Researcher: The target is the cAMP-activated global transcriptional regulator CRP from Spirochaetota.

Target sequence: MSLCEIAEYDPEEPIVREGELDQHFFGIMEGTVAVSVRQDNGRDVFMCSLGAGDVFGEAGFFLNIKRTATVTSQGKTVTIRMKRTEITAILCDHPIAGNKILLVTIYGLLRKLKATNHELAYERRADMDQDDVDSMVNGLLGTD

Starting minibinder: SADEARNEGTTEFMLFMLLLLQIVEDKEISRRIYEDIIRFGKEVGTPSAKKIAAKARKVYEAQQ

Predicted structure:
Amino acid sequence: MSLCEIAEYDPEEPIVREGELDQHFFGIMEGTVAVSVRQDNGRDVFMCSLGAGDVFGEAGFFLNIKRTATVTSQGKTVTIRMKRTEITAILCDHPIAGNKILLVTIYGLLRKLKATNHELAYERRADMDQDDVDSMVNGLLGTD
Amino acid sequence: SADEARNEGTTEFMLFMLLLLQIVEDKEISRRIYEDIIRFGKEVGTPSAKKIAAKARKVYEAQQ
């Protein structure tokens, strides 16, 4: 019984779709993917590109929740993927290796979370910089 | 730098694949994991990446 699969995707092929229950964790062996989110107004918003050596799908894999984003192959993409049930089998049959695999996966998730928080802080800082300029202008004009 | 952050992420992924290589029994999957680890090792080229690639070679050859 296979503990993981290698899957290939054609250009523009969706790998996971937002709102679907999908229990796969993916690692990109070759190629690139685009991550996007559908807004309430129906507009798709590009979030990031991921390339060889990146992982995705961990939130739905660990939390058993619907996919929070759509991931689409940009070109020819090769992934290694693992279902949630396969991780359970690894933990039962190979507990030491399974623990190490989980730790590496958790570290990757935390690194992604740190990177996302950095981007949010930059955007808020830029907004504050514009607000600082606006406040200065208003102060100067308001001293009439 | 962006290159160093990418190399760190790729090195982490190489370690993940090496751990899988040690337990995967499917011959074709093992071959593709091994080949990918070797390719990433050459691309990254750091001492850690080379160490992972060297370990992968020992693991894969023992499976043959």
């Amino acid at each position: 019984m296979s503990l993981c699969e290698i899957a290939e995707y054609d250009p523009e092929e969706p790998i996971v779709r937002e709102g679907e229950l999908d229990q796969h964790f993916f690692g990109i062996m070759e190629g690139t993917v685009a991550v996007s989110v559908r807004q309430d107004n129906g507009r798709d918003v590009f979030m990031c590109s991921l390339g060889a050596g990146d992982v995705f799908g961990e939130a739905g894999f660990f939390l058993n929740i619907k996919r929070t984003a759509t991931v689409t192959s940009q070109g020819k993409t090769v992934t290694i993927r693992m279902k949630r049930t396969e991780i359970t089998a690894i933990l039962c049959d190979h507990p030491i290796a399974g623990n190490k695999i989980l730790l590496v996966t958790i570290y990757g998730l935390l690194r992604k979370l740190k990177a996302t928080n950095h981007e949010l802080a930059y955007e808020r800082r830029a907004d504050m910089d514009q607000d600082d300029v606006d406040s200065m202008v208003n102060g100067l004009l308001g001293t009439d | 730098s962006a290159d160093e952050a990418r190399n760190e992420g790729t090195t982490e992924f190489m370690l993940f694949m090496l751990l899988l290589l040690q337990i995967v029994e499917d011959k074709e999957i093992s071959r593709r994991i091994y080949e990918d680890i070797i390719r990433f090792g050459k691309e990254v080229g750091t001492p850690s990446a080379k160490k992972i690639a060297a370990k992968a070679r020992k693991v894969y050859e023992a499976q043959q």

Modeller: All structures and binding outcomes here come from computation rather than measurement.

Researcher: Binder R39, on helix 2, hydrogen-bonds to the backbone of target M29. Relative to the starting design, is R39S predicted to bind more tightly or more loosely?

Modeller: More loosely, and the mutant has no reliable bound structure. Serine is probably too short to reach that backbone. The start remains the running best, since only improvements are carried forward.

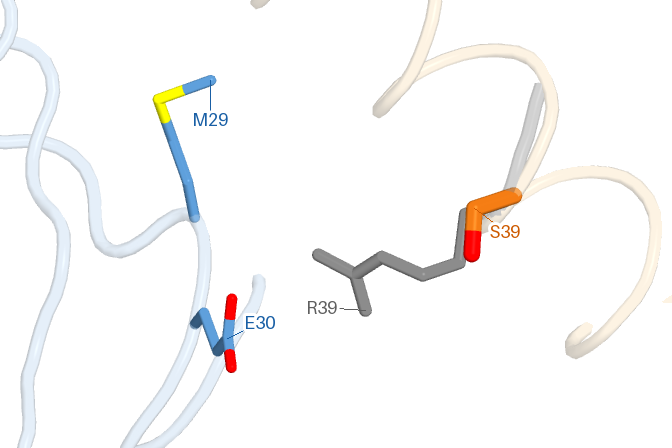
R39S beside target M29 and E30, with the old side chain gray, the new one orange and target residues blue. The close-ups each come from a single predicted structure, whose polar contacts are dashed; the text counts only contacts that most of the models share.

Researcher: Binder E12 on helix 1 forms a salt bridge with target R111, while R32 on helix 2 pairs with target E8 and touches I6. Would swapping to E12D/R32I improve predicted binding?

Modeller: No, a setback, with the binder's placement left uncertain. Isoleucine cannot form a salt bridge and aspartate has less reach, so either replacement could be responsible.

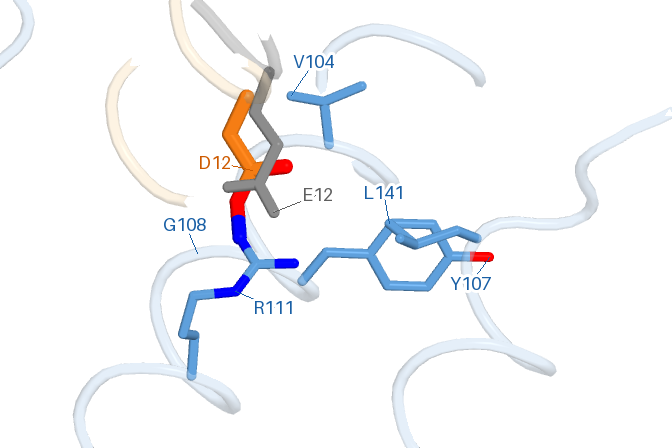
E12D near target V104, Y107, G108 and R111.

Researcher: Binder R6, on helix 1, only grazes target A52. Is modelled binding diminished in R6K?

Modeller: No, it is greatly enhanced, and R6K joins the running best. The lysine hydrogen-bonds to the backbone of target A52 and forms a salt bridge with D54. The charge is unchanged, so lysine may simply fit where arginine's broader tip sits awkwardly.

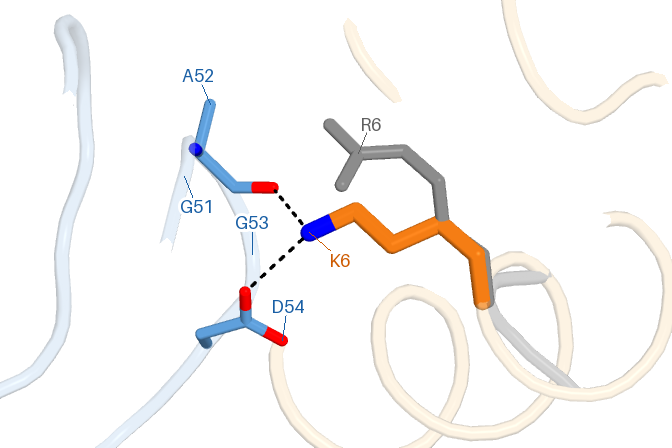
R6K beside target G51, A52, G53 and D54.

Researcher: K6Y/E25M replaces that lysine and binder E25, a loop residue with no lasting target contact. Is the mutant expected to be tighter or looser?

Modeller: Far looser, with no dependable placement. A bulky ring may fit poorly beside target A52 and D54, though its effect cannot be separated from that of E25M.

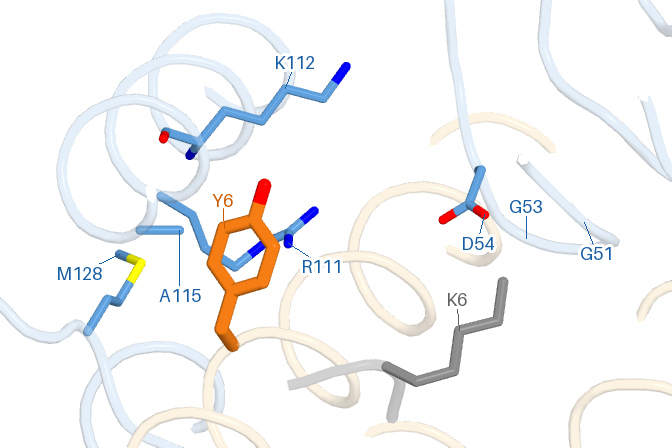
K6Y with nearby target residues, including G53, D54 and R111.

Researcher: K6T/K51R changes the same lysine along with binder K51, on helix 3, which has no regular target partner. Would that swap improve on the running best?

Modeller: No, it is predicted to be a lateral change. Neither new residue holds a target contact. Losing the lysine's bonds at no evident cost suggests they are dispensable, unless K51R somehow compensates. K6 stays.

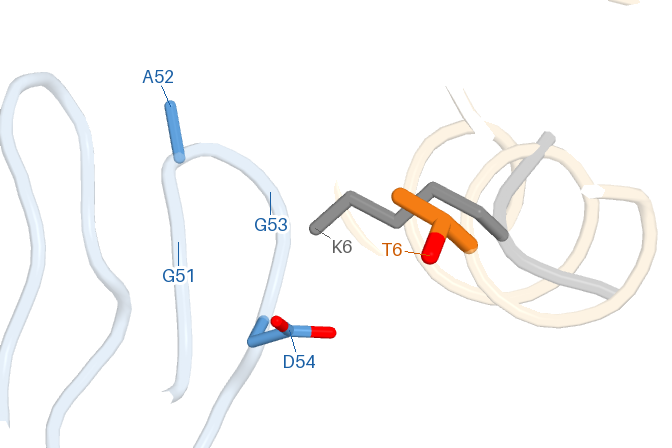
K6T beside target A52, G53 and D54.

Researcher: Binder V24, in a loop, brushes target C4, and binder S48 on helix 3 makes no consistent contact. Is computed binding diminished in V24Y/S48V?

Modeller: Yes, greatly, and no trustworthy complex emerges. The sparse original contacts do not explain a loss this large. Either replacement might disturb the binder's own fold.

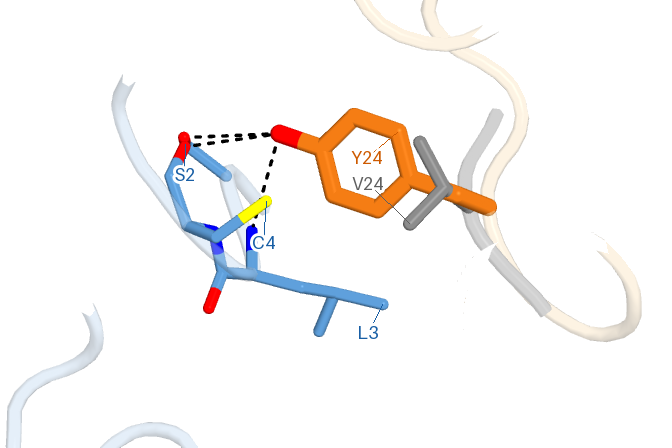
V24Y near target S2, L3 and C4.

Researcher: Binder G9, on helix 1, lightly touches target G53 and R111. Is G9R predicted to be tighter or looser?

Modeller: Looser, even though the arginine forms a salt bridge with target D54. It also lies against target R111, so in this setting crowding between two positive side chains may outweigh the new pairing.

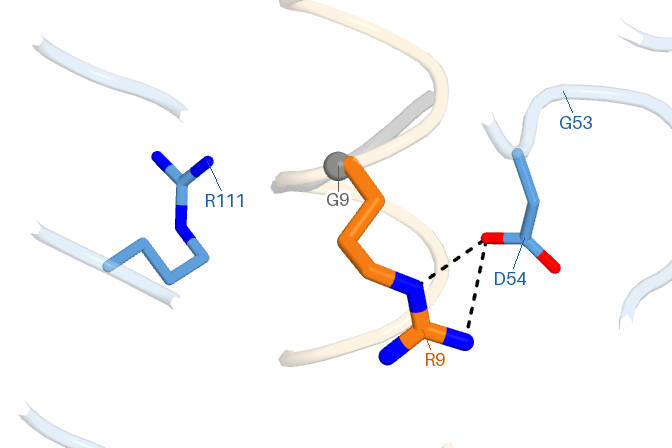
G9R among target G53, D54 and R111.

Researcher: Binder D3 on helix 1 has no stable target contact, while D36 on helix 2 rests against target M29. Would D3Q/D36T improve our modelled hit?

Modeller: Yes, a large improvement, and both replacements are kept. Q3 still has no partner, and T36 stays against target M29. Binder T10 now meets target G53, and binder F40 picks up contact with M29. Threonine plausibly suits a greasy methionine better than charged aspartate does, but neither replacement is isolated.

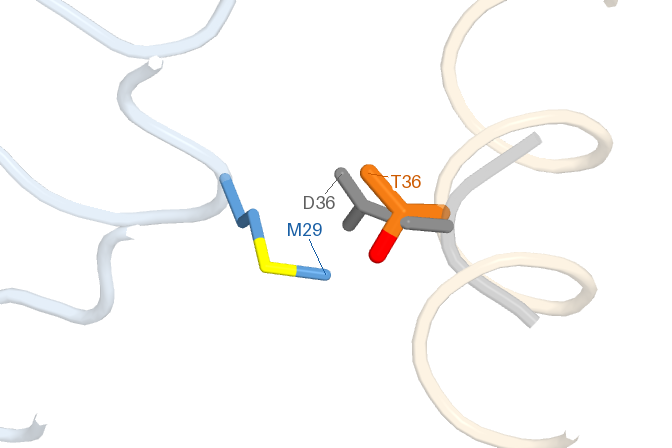
D36T beside target M29.

Researcher: Binder K6 bonds to target A52 and D54. Is expected binding diminished in K6H?

Modeller: No, it is about the same, so K6 stays. Histidine keeps the hydrogen bond to the A52 backbone without the salt bridge, again suggesting that a positive charge is optional here.

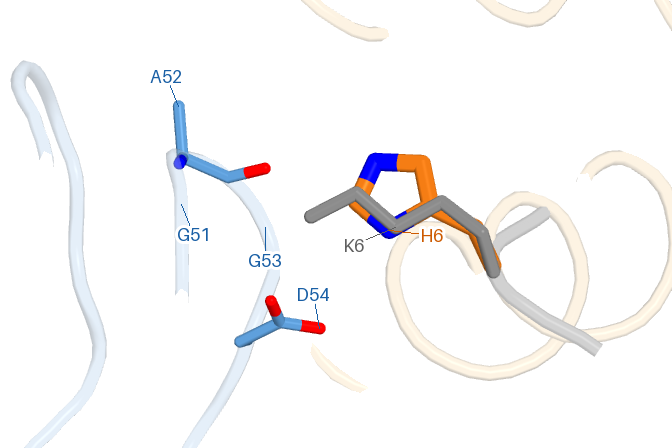
K6H beside target A52, G53 and D54.

Researcher: Binder F16 on helix 1 sits against target F25 and I101, and binder F40 on helix 2 covers target M29, A52 and G53. Is F16L/F40H tighter or looser in the predictions?

Modeller: Looser. L16 touches target I101 and V104 but misses F25, and H40 retains only A52. Binder T10 and F13 also lose target G53 and I80, respectively. The smaller side chains probably cover these nonpolar surfaces less well, though their shares of the loss are unknown.

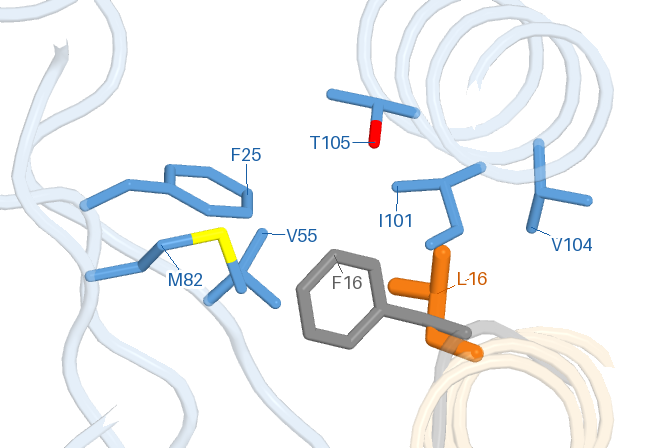
F16L with surrounding target residues, including F25, I101 and V104.

Researcher: F40Y adds just a hydroxyl to the binder ring lying over target M29, A52 and G53. Would that swap improve predicted binding?

Modeller: No, a large setback. Tyrosine gains a hydrogen bond to the backbone of target M29, but keeps its packing only with A52. Accommodating the hydroxyl may pull the ring off a close fit that is worth more than the bond.

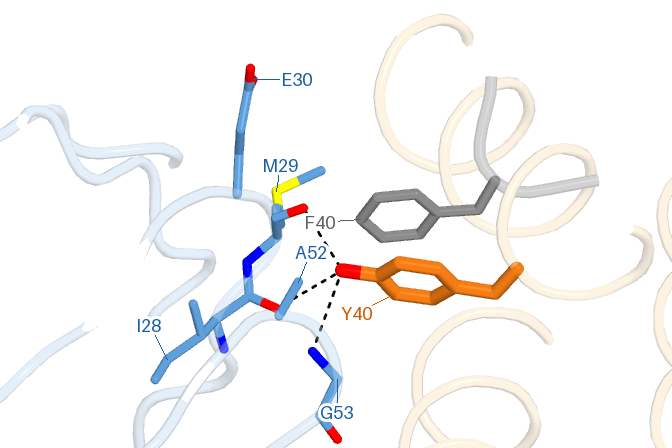
F40Y near target I28, M29, E30, A52 and G53.

Researcher: E12Q neutralizes the binder glutamate that pairs with target R111. Is computed binding diminished?

Modeller: No, it is essentially unchanged, and the running best stands. Q12 lies against target R111, which gains a salt bridge from binder E8 and a hydrogen bond from the backbone of binder A5. These neighbours may make up for the lost pairing.

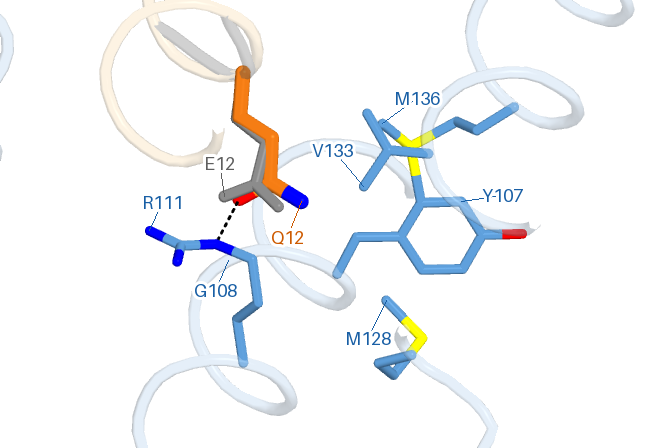
E12Q with nearby target residues, including Y107, G108 and R111.

Researcher: G9R/E12N changes both the binder glycine that skims target G53 and R111 and the glutamate paired with R111. Is it modelled as tighter or looser?

Modeller: Tighter, and both replacements enter the running best. R9 forms a salt bridge with target D54 without leaning on R111, and N12 hydrogen-bonds to the backbone of target V104. G9R alone was unfavorable in an earlier background, so asparagine may let the arginine settle better, or may supply the gain itself.

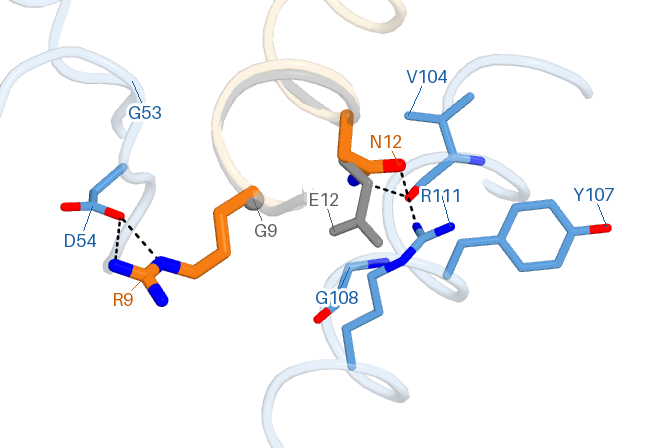
G9R/E12N with target residues including D54, V104 and R111.

Researcher: Binder L20, on helix 1, nestles against target M82 and I101. Would moving to L20F improve expected binding?

Modeller: No, a setback. Phenylalanine keeps both partners and also reaches target C4 and I90, so the contacts alone do not explain it. The ring may overfill a space that leucine fits comfortably.

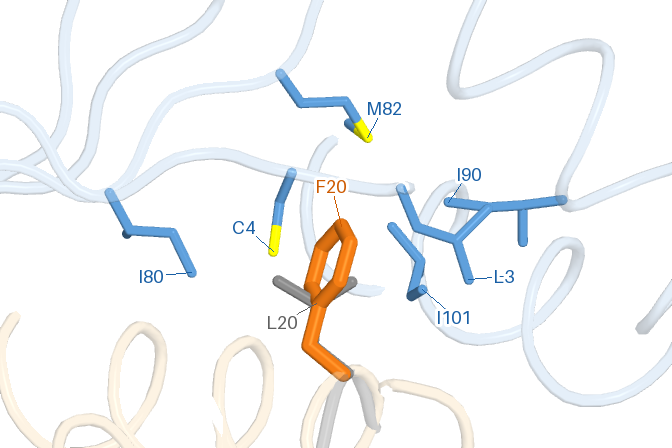
L20F among target residues including C4, M82, I90 and I101.

Researcher: On helix 1, binder E8 just reaches target R111, and binder L15 rests on target V104. Is predicted binding diminished in E8R/L15Q?

Modeller: No, it is roughly level, and neither replacement is kept. Q15 still touches target V104. R8 puts a positive charge close to target R111, and binder K6 loses its salt bridge with target D54. Those changes look unfavorable, so this edge of the interface may be fairly tolerant.

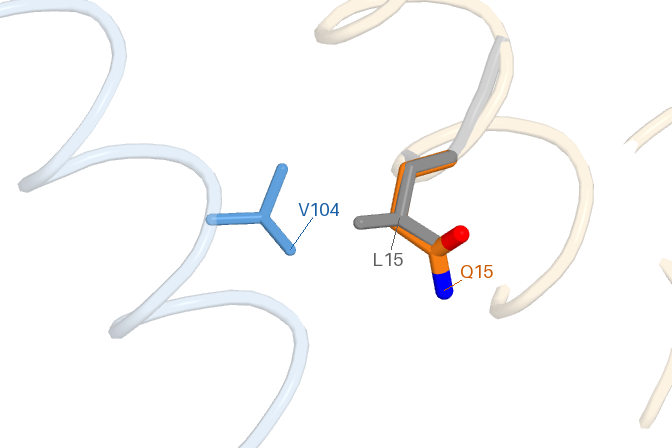
L15Q beside target V104.

Researcher: Binder K6 engages target A52 and D54, while binder F13 on helix 1 lies across target G27, I28, M29, G53, V55 and I80. Is K6A/F13M computed to be tighter or looser?

Modeller: Far looser. A6 makes no sustained contact, and M13 keeps only the two target glycines. Binder T10 also loses target G53, and binder I29 loses target I6. Since position 6 has tolerated a small residue, the likelier cause is losing the flat ring over the target's strands, though F13M is never isolated.

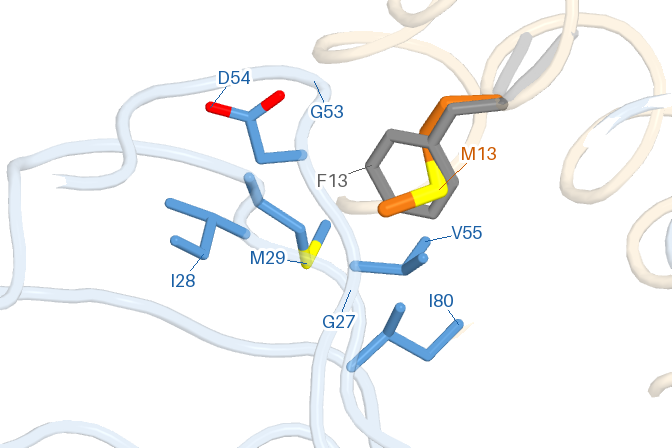
F13M with target residues including G27, I28, M29, G53, V55 and I80.

Researcher: Binder I33, on helix 2, contacts target I80. Would swapping the running best for I33E improve modelled binding?

Modeller: No, a severe setback, leaving no credible bound arrangement. Glutamate would probably bring a charge against a hydrophobic surface, giving up water without gaining a partner.

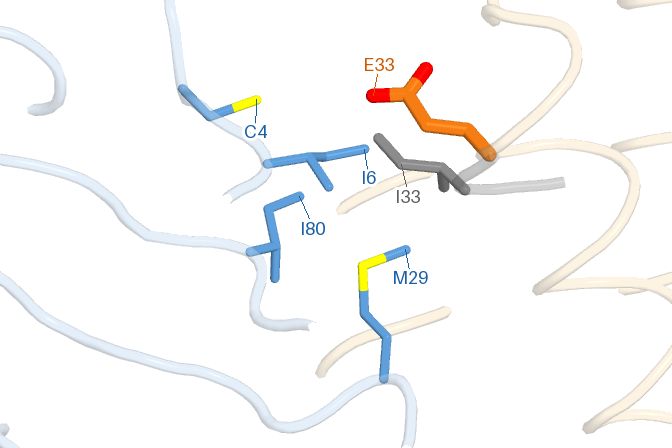
I33E near target C4, I6, M29 and I80.

Researcher: Binder N12 bonds to the backbone of target V104, and binder F40 covers target M29, A52 and G53. Is predicted binding diminished in N12R/F40E?

Modeller: Yes, sharply. R12 lies along target Y107 and G108, close to the like charge of R111, while E40 scarcely reaches target M29 and A52. Binder K6 loses its salt bridge with target D54, and binder T10 leaves target G53. Repulsion and lost hydrophobic packing could both contribute.

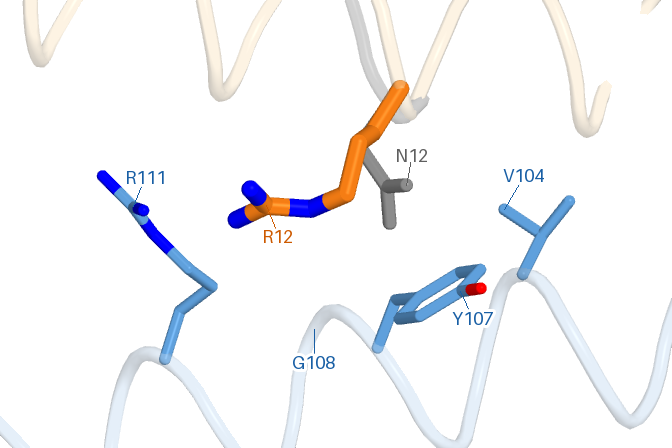
N12R near target V104, Y107, G108 and R111.

Researcher: Which design ranks best overall?

Modeller: The one carrying D3Q/R6K/G9R/E12N/D36T. It is predicted to bind far better than the start, with a confidently modelled interface.

Its sequence: SAQEAKNERTTNFMLFMLLLLQIVEDKEISRRIYETIIRFGKEVGTPSAKKIAAKARKVYEAQQ

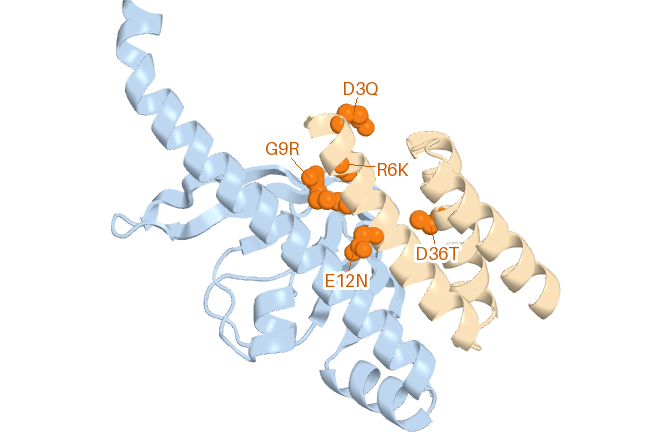
The whole final complex, with the target pale blue, the binder pale orange and side chains that differ from the start as orange spheres.

Researcher: What does this target want from a binder?

Modeller: The predictions favor a closely fitted hydrophobic face on helices 1 and 2. Binder F13 and F40 lay flat rings over the target strands around M29 and G53. Binder F16, L19 and L20 gather around target I101, binder I23 meets target L3, I90 and H94, and binder I29 and I33 cover target I6 and I80, respectively.

Around that core, they favor polar side chains with suitable reach: binder R39 to the target's M29 backbone, and R9 together with N12 to target D54 and the V104 backbone. The best design also keeps binder R32 paired with target E8, and has neutral T36 against target M29, a replacement made jointly with D3Q. Binder position 6 does better with lysine than arginine, and accepts histidine.

They argue against charge in the hydrophobic face, especially at binder position 33, and against a ring at 20, a short serine at 39, or arginine at 9 on its own. The phenylalanines at 13, 16 and 40 are best retained, as even an added hydroxyl at 40 carries a large predicted cost.